# Side-chain replacements in a nanobody designed against ribosomal protein mL49

The target was large ribosomal subunit protein mL49 from Schizosaccharomyces: MLFTRNCFGVLRHYSTGTSKSLPFIISRSKTANFPVYIDYKSGGNQVQTIIRRIEGDDNALLKKLITDLGISQADASINRLTKQISIKGNHSQRVKEWIQNHGF

The starting binder was a nanobody (VHH): QVQLVESGGGLVQAGGSLRLSCAASGSIFDDDIVGWYRQAPGKQRELVATIETKGEAVYADSVKGRFTISRDNAKNTVYLQMNSLKPEDTAVYYCRHEIFDDDRYASYWGQGTQVTVSS

Co-folded model of the target and the binder:
């Protein structure tokens, strides 16, 4: 509404996207799915969780994600050319819930 | 299953140009990354350029300004236009197609195409 906010940012409290001032964004896929994928390595004994569609500070994203999920830093990495985070193991469900809980 | 066929390699003089093609057969995907990689004899395979579904491209510093990656989604084909070629560009060039479908990841490689740049 043109006048509803005259001197304060009260309408900013009703944002449906990321309501937090996070330095990164994770976008849904074209089909509105979470951009979280499982790579079943050859032989099936080693799996990785891959997170795509990251914009902004991917280092901050990685740090917050592994801290919140209790994942060792040695098990997670960032590919700068593809802008993807890789995490050893199948963390797909936990990562999807984490993304949803942060409004992405 | 996706099959990838590279073409367009060959012998060219330094300063010349080549255009590589990577034609994919198989299912159409809503989210993918296609990359060109190269491997010179005795060296590790290195990423040259990538292009994602929307056409956004990223280049290695060694080829920036000389190579252009593009895609034609209707033909399921990705191209690498290589200009101002140098002898150090001599390598086998591989197309890689990474596909993100639902919650699954799959990666496919082509057979490679030889590029030889003579001085």
């Amino acid at each position: 509404m043109l006048f509803t906010r005259n001197c304060f940012g009260v309408l900013r409290h009703y944002s449906t996207g990321t309501s937090k001032s996070l330095p990164f964004i994770i976008s849904r896929s074209k089909t509105a799915n979470f951009p979280v994928y499982i790579d079943y390595k050859s032989g099936g004994n080693q799996v990785q969780t891959i997170i795509r569609r990251i914009e902004g500070d991917d280092n901050a994203l990685l740090k917050k994600l592994i801290t919140d999920l209790g994942i060792s830093q040695a098990d997670a990495s960032i590919n700068r050319l593809t802008k993807q985070i890789s995490i050893k193991g199948n963390h797909s469900q936990r990562v999807k819930e984490w993304i949803q809980n942060h409004g992405f | 299953q996706v099959q990838l066929v590279e073409s367009g390699g060959g012998l060219v003089q330094a300063g010349g140009s080549l255009r590589l093609s990577c034609a994919a057969s198989g299912s159409i995907f809503d989210d993918d990354i296609v990359g060109w990689y190269r491997q010179a004899p005795g060296k590790q395979r290195e990423l040259v350029a990538t292009i994602e579904t929307k056409g956004e491209a990223v280049y290695a510093d060694s080829v920036k300004g000389r190579f252009t990656i593009s895609r034609d989604n209707a033909k399921n084909t990705v191209y690498l236009q290589m200009n101002s070629l140098k002898p150090e560009d001599t390598a086998v060039y591989y197309c890689r197609h990474e596909i993100f479908d639902d919650d699954r990841y799959a990666s496919y490689w082509g057979q490679g195409t030889q590029v030889t740049v003579s001085s």

The site spanned target strands and neighboring loops. Binder residues Asp103 and Tyr105 formed backbone hydrogen bonds with target Ile38, while binder Phe100 lay against target Tyr37 and Arg52. Binder Asp31 formed salt bridges with target Arg52 and Arg53, and binder Leu47 and Val58 rested on target Leu81. Numbering is sequential along each chain and follows no antibody scheme.

All structures, and all judgments of whether binding rose, fell or held, were computed rather than measured. Each variant was built on and compared with the current lead, the best design to that point.

## F100H

With F100H, the binder was predicted to hold the target less firmly, and the starting design remained the lead. In the binder's CDR3 loop, Phe100 had packed against target Tyr37 and Arg52, whereas the histidine variant gave no reliable binding mode. The smaller, more polar ring probably made a poorer partner for an aromatic neighbor and an arginine.

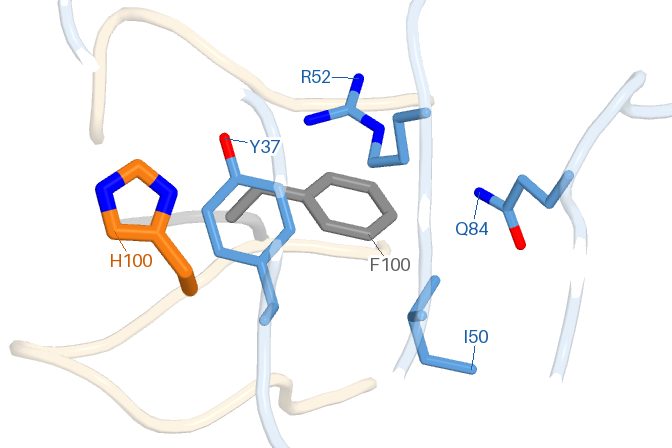
F100H near target Tyr37, Ile50, Arg52 and Gln84, with the old side chain gray, the new one orange and target residues blue. Here and below, any dashes link polar atoms that lie close in one sampled model; the text goes by what most predictions agree on, which may be fewer bonds.

## A106R

A106R was predicted to enhance affinity and was carried forward. Neither alanine nor arginine at this CDR3 position touched the target consistently, so the contacts did not explain the gain.

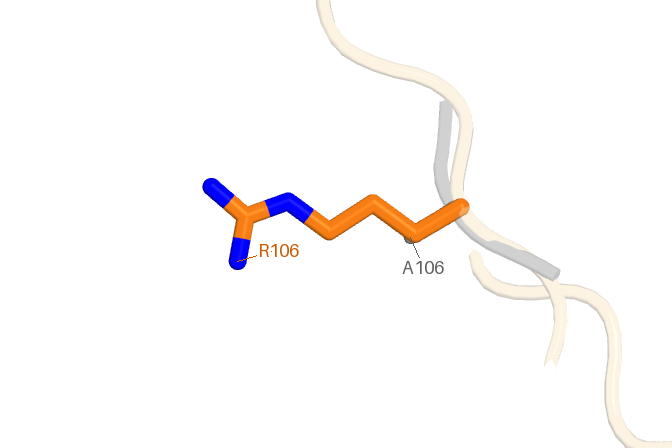
A106R, with no target residue close enough to be drawn.

## D32E and F100W

Modeling suggested that the binder lost much of its affinity upon D32E and F100W, and the pair was discarded. Asp32 in CDR1 had made no stable target contact, and the variant could not be placed with confidence. Tryptophan may have been too large for the space Phe100 occupied beside target Tyr37 and Arg52, but the replacements were not tested separately.

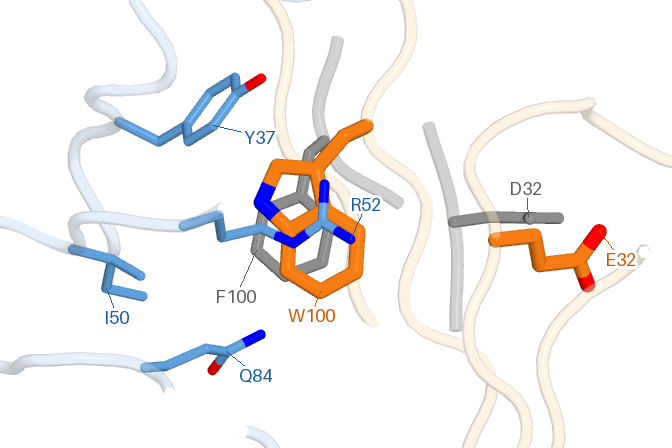
D32E and F100W, with target Tyr37, Ile50, Arg52 and Gln84.

## D102G

Predicted affinity was essentially unaltered by D102G, and the current lead stood. Both aspartate and glycine at this CDR3 position only grazed target Tyr37, suggesting that the carboxylate contributed little. A new backbone hydrogen bond from binder Phe29 to target Lys30 brought no evident benefit.

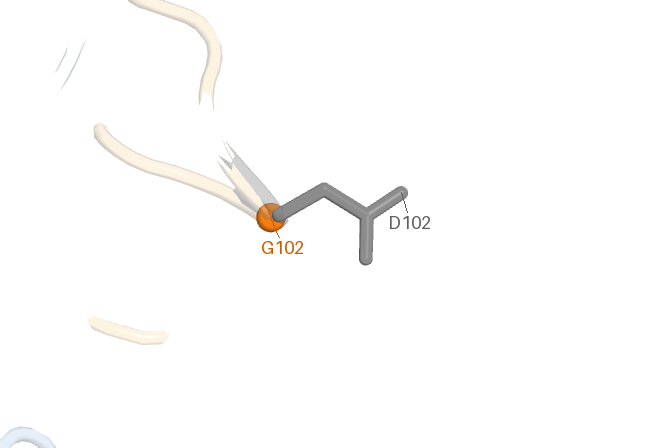
D102G, with no target residue near enough to be shown.

## D103I

The binder with D103I was expected to bind far less avidly than the current lead and was set aside. Asp103 in CDR3 had bonded backbone to backbone with target Ile38, and no credible complex emerged with isoleucine. A side chain can affect such a bond indirectly, and the branched, hydrophobic residue may have disfavored the loop shape it required.

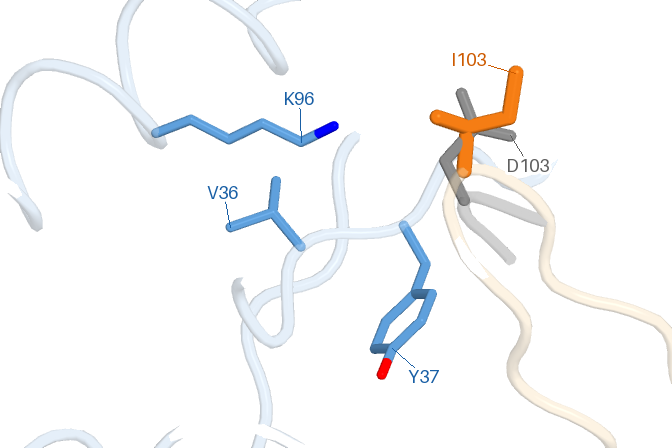
D103I, with target Val36, Tyr37 and Lys96.

## F100L and Y105N

The F100L and Y105N variant was predicted to associate much less readily and was not retained. Phe100 had covered target Tyr37 and Arg52, while Tyr105 had bonded to the Ile38 backbone and packed against Asp39 and Ile50. Without these CDR3 rings the binder found no dependable orientation, although the loss could not be assigned to either replacement.

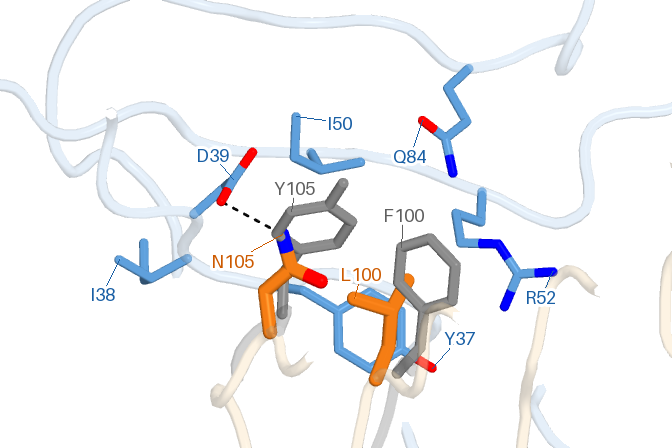
F100L and Y105N, with target Tyr37, Ile38, Asp39, Ile50, Arg52 and Gln84.

## D30I

With D30I, the modeled binder held the target about as firmly, leaving the current lead in place. Asp30 in CDR1 had brushed target Ser29, Lys30, Thr31 and Arg53. Isoleucine brushed only Lys30, against which binder Lys54 now packed. The negative charge at this peripheral position appeared dispensable.

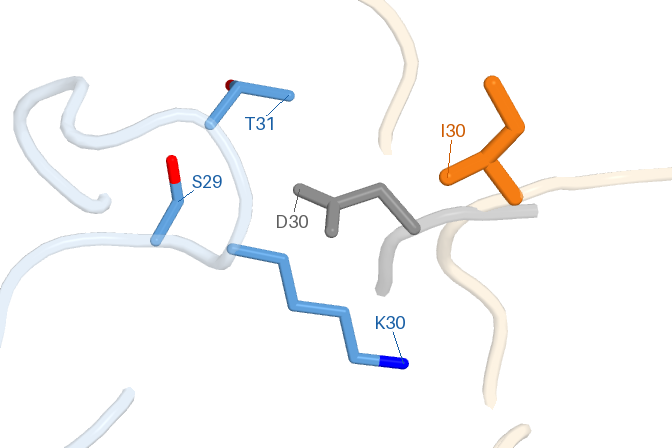
D30I, with target Ser29, Lys30 and Thr31.

## D30N and I33L

Together, D30N and I33L were predicted to enhance affinity greatly, and both entered the current lead. In CDR1, Asn30 replaced the glancing contacts of aspartate with a backbone hydrogen bond to target Lys30. Ile33 had packed against target Arg52 and Thr82, whereas Leu33 packed against Thr82 alone.

In CDR2, binder Thr50 gained a hydrogen bond to the target Leu81 backbone, and binder Glu56 gained a salt bridge with target Lys83. The pair may have let the binder settle more closely against this target loop, but neither replacement was isolated.

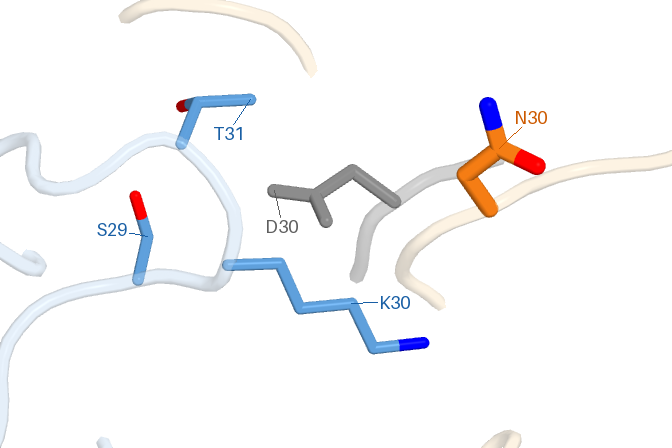
The D30N replacement, with target Ser29, Lys30 and Thr31.

## Y105A

Modeling suggested that the binder gained affinity upon Y105A, which was adopted. Alanine gave up the tyrosine's packing against target Asp39 and Ile50 but kept the backbone bond to Ile38. Binder Arg104 gained a hydrogen bond to the Ile38 backbone, although binder Glu98 came near the like-charged target Asp39. Removing the ring may have eased the fit of CDR3 along the target strand.

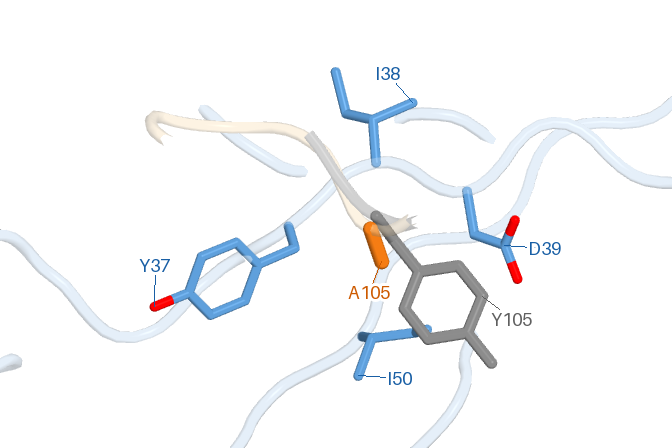
Y105A, with target Tyr37, Ile38, Asp39 and Ile50.

## Y59V

Predicted affinity was about the same with Y59V, so the replacement was not kept. Tyrosine and valine at this CDR2 position each made only marginal contact with target Leu81, and the ring seemed to add little.

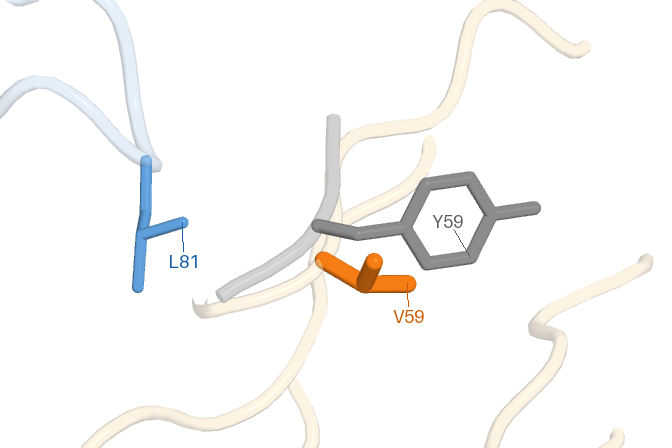
Y59V, with target Leu81.

## N30E and T50F

The binder with N30E and T50F was expected to bind far less avidly, and both were rejected. Glu30 packed against target Lys30 but lacked the backbone bond made by Asn30. Phe50 still packed against target Leu81 and Thr82 but had no hydroxyl to bond with the Leu81 backbone. The salt bridge from binder Glu56 to target Lys83 also disappeared. Either replacement could have contributed to the decline.

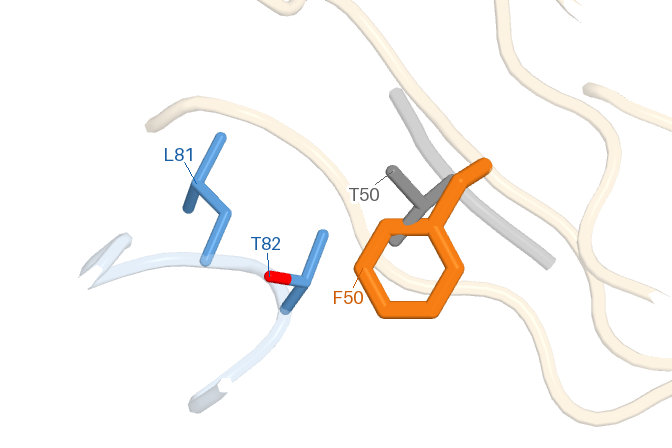
The T50F replacement, with target Leu81 and Thr82.

## L33Y

The L33Y variant was predicted to associate much less readily, and Leu33 was kept. Where leucine had packed against target Thr82, tyrosine only skimmed Arg52, Thr82 and Gln84. Binder Thr50 lost its hydrogen bond and packing with target Leu81, and binder Glu56 lost its salt bridge with Lys83. The ring probably held CDR2 away from the target loop.

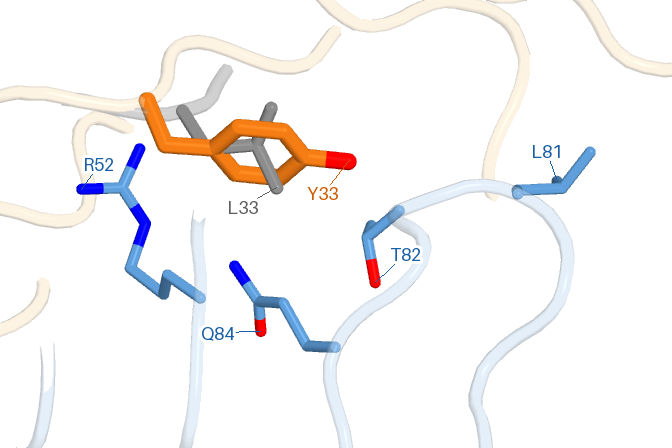
L33Y, with target Arg52, Leu81, Thr82 and Gln84.

## D31G and F100Y

With D31G and F100Y, the modeled binder held the target far less firmly, and the current lead was unchanged. Glycine abolished the salt bridges from Asp31 in CDR1 to target Arg52 and Arg53. Tyr100 kept the packing against Tyr37 and Arg52 and added a hydrogen bond to target Gln84, while binder Glu98 lost its own bond to that residue. Binder Arg104 lost its bond to target Ile38, and Ala105 gained packing against Asp39. The missing salt bridges were a plausible cause, but the tyrosine could not be excluded.

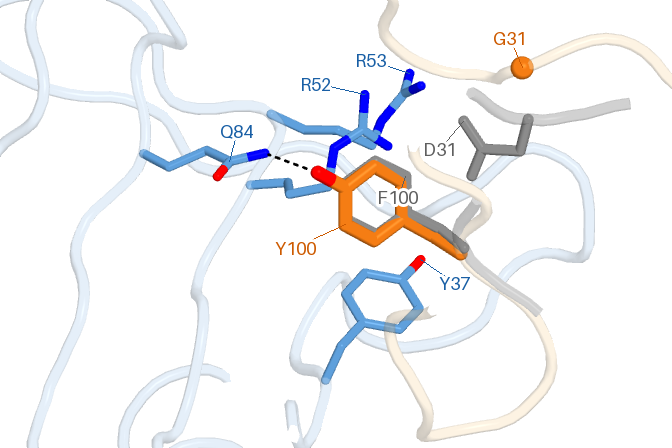
D31G and F100Y, with target Tyr37, Arg52, Arg53 and Gln84.

## A105M

A105M was predicted to roughly preserve affinity and was not adopted. Methionine kept the backbone bond to target Ile38 and added packing against Asp39. Binder Glu98 was no longer close to Asp39, but binder Arg104 lost its bond to Ile38. These changes may have offset one another, and the position evidently had room for a long, flexible side chain.

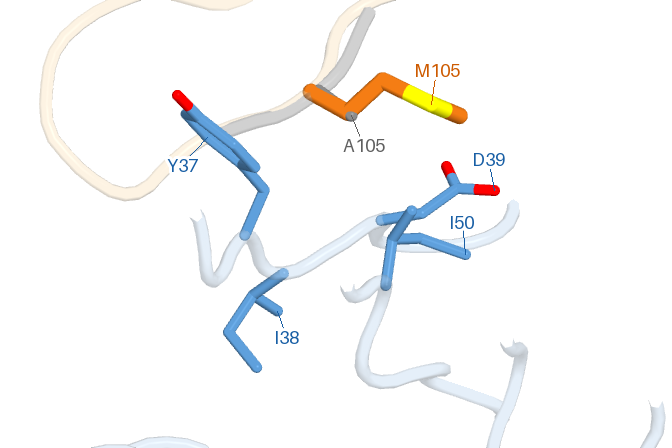
A105M, with target Tyr37, Ile38, Asp39 and Ile50.

## L33F

Modeling suggested a large loss of affinity upon L33F, which was discarded. Phenylalanine traded leucine's packing against target Thr82 for slight contact with Thr82 and Gln84. Binder Thr50 again lost its hold on target Leu81, and binder Arg104 lost its bond to Ile38, although Ala105 gained packing against Asp39. The resemblance to L33Y implicated the bulk of the ring more than the tyrosine hydroxyl.

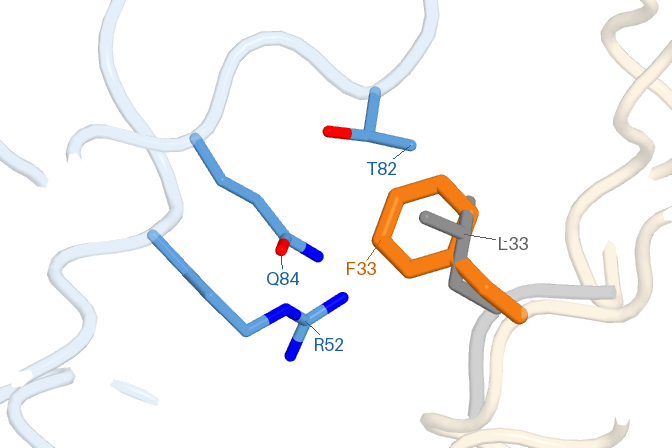
L33F, with target Arg52, Thr82 and Gln84.

## T53S and A105M

Predicted affinity was little changed by T53S with A105M, and the current lead was retained. Neither threonine nor serine at position 53 in CDR2 made lasting target contact. Met105 kept the bond to target Ile38 and packed against Asp39, with the same effects on binder Glu98 and Arg104 as before. T53S therefore appeared neutral.

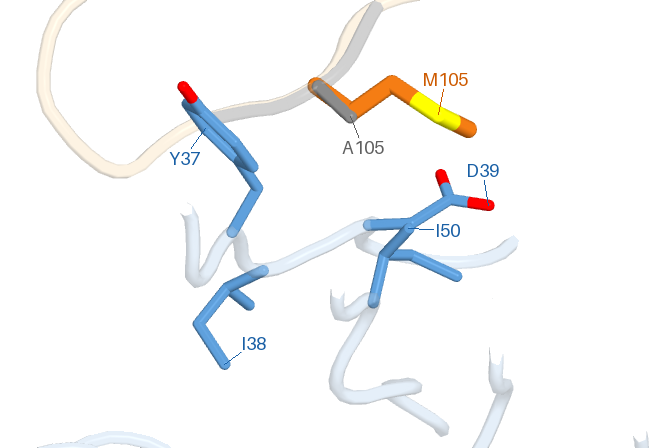
The A105M replacement, with target Tyr37, Ile38, Asp39 and Ile50.

## L33I and T50N

The binder with L33I and T50N was expected to bind far less avidly and was dropped. Ile33 lost the packing against target Thr82 and only grazed Arg52 and Gln84. Asn50, though polar, did not reproduce threonine's bond to the target Leu81 backbone and kept just a light contact with Thr82. Binder Glu56, Glu98 and Arg104 lost their links to target Lys83, Gln84 and Ile38, respectively. Shape seemed to matter in this region, but the replacements' separate effects were unresolved.

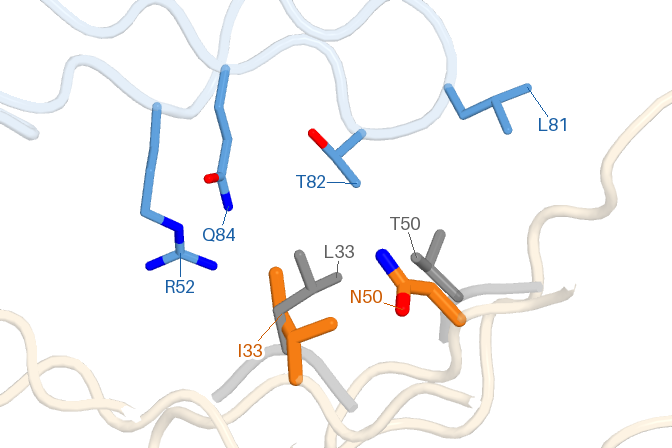
L33I and T50N, with target Arg52, Leu81, Thr82 and Gln84.

## T50Y

The T50Y variant was predicted to associate much less readily, and Thr50 was kept. Like threonine, tyrosine bonded to the target Leu81 backbone and packed against Leu81 and Thr82. However, the salt bridge from binder Glu56 to target Lys83 was lost, as in the variants carrying Phe50 or Asn50. Keeping the local contacts was thus insufficient, perhaps because the larger side chain shifted the rest of CDR2.

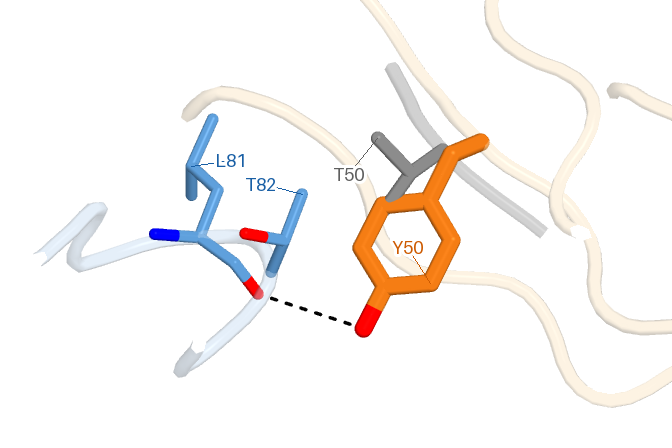
T50Y, with target Leu81 and Thr82.

## Resulting design and interface requirements

The best design overall carried D30N, I33L, Y105A and A106R: QVQLVESGGGLVQAGGSLRLSCAASGSIFNDDLVGWYRQAPGKQRELVATIETKGEAVYADSVKGRFTISRDNAKNTVYLQMNSLKPEDTAVYYCRHEIFDDDRARSYWGQGTQVTVSS

It was predicted to bind far more strongly than the starting nanobody, and its interface was modeled with confidence.

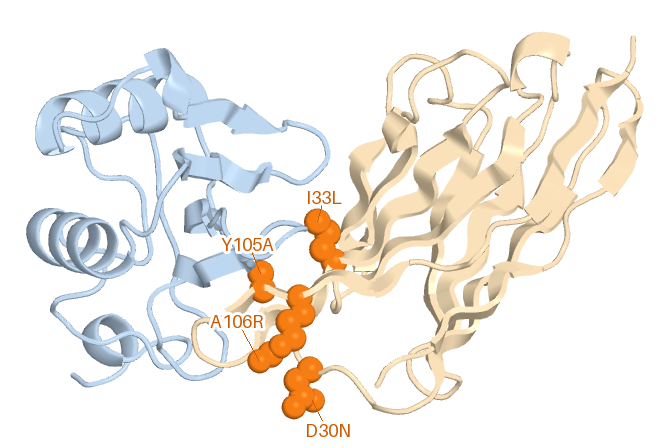
The whole final complex, with the target pale blue, the binder pale orange and side chains that differ from the start as orange spheres.

Along the target strand around Ile38, the predictions favored hydrogen bonds to the target backbone from binder positions 103 to 105. Aspartate was preferred to isoleucine at 103, and alanine or methionine served at 105, where tyrosine was less favorable. Against target Tyr37 and Arg52, they favored phenylalanine at 100. Every variant that changed it fared worse, although only histidine was tested alone. An acidic residue at 31 complemented target Arg52 and Arg53, and asparagine at 30 accompanied a backbone bond to target Lys30.

At the target loop from Leu81 to Lys83, the predictions favored aliphatic Leu33 and small, hydroxyl-bearing Thr50, supported by hydrophobic Leu47 and Val58 and acidic Glu56. Arg106 was favored for reasons the contacts did not reveal, while positions 53, 59 and 102 tolerated the replacements tried. The changes most clearly disfavored were aromatic rings at 33 or 50, isoleucine at 103 and histidine at 100.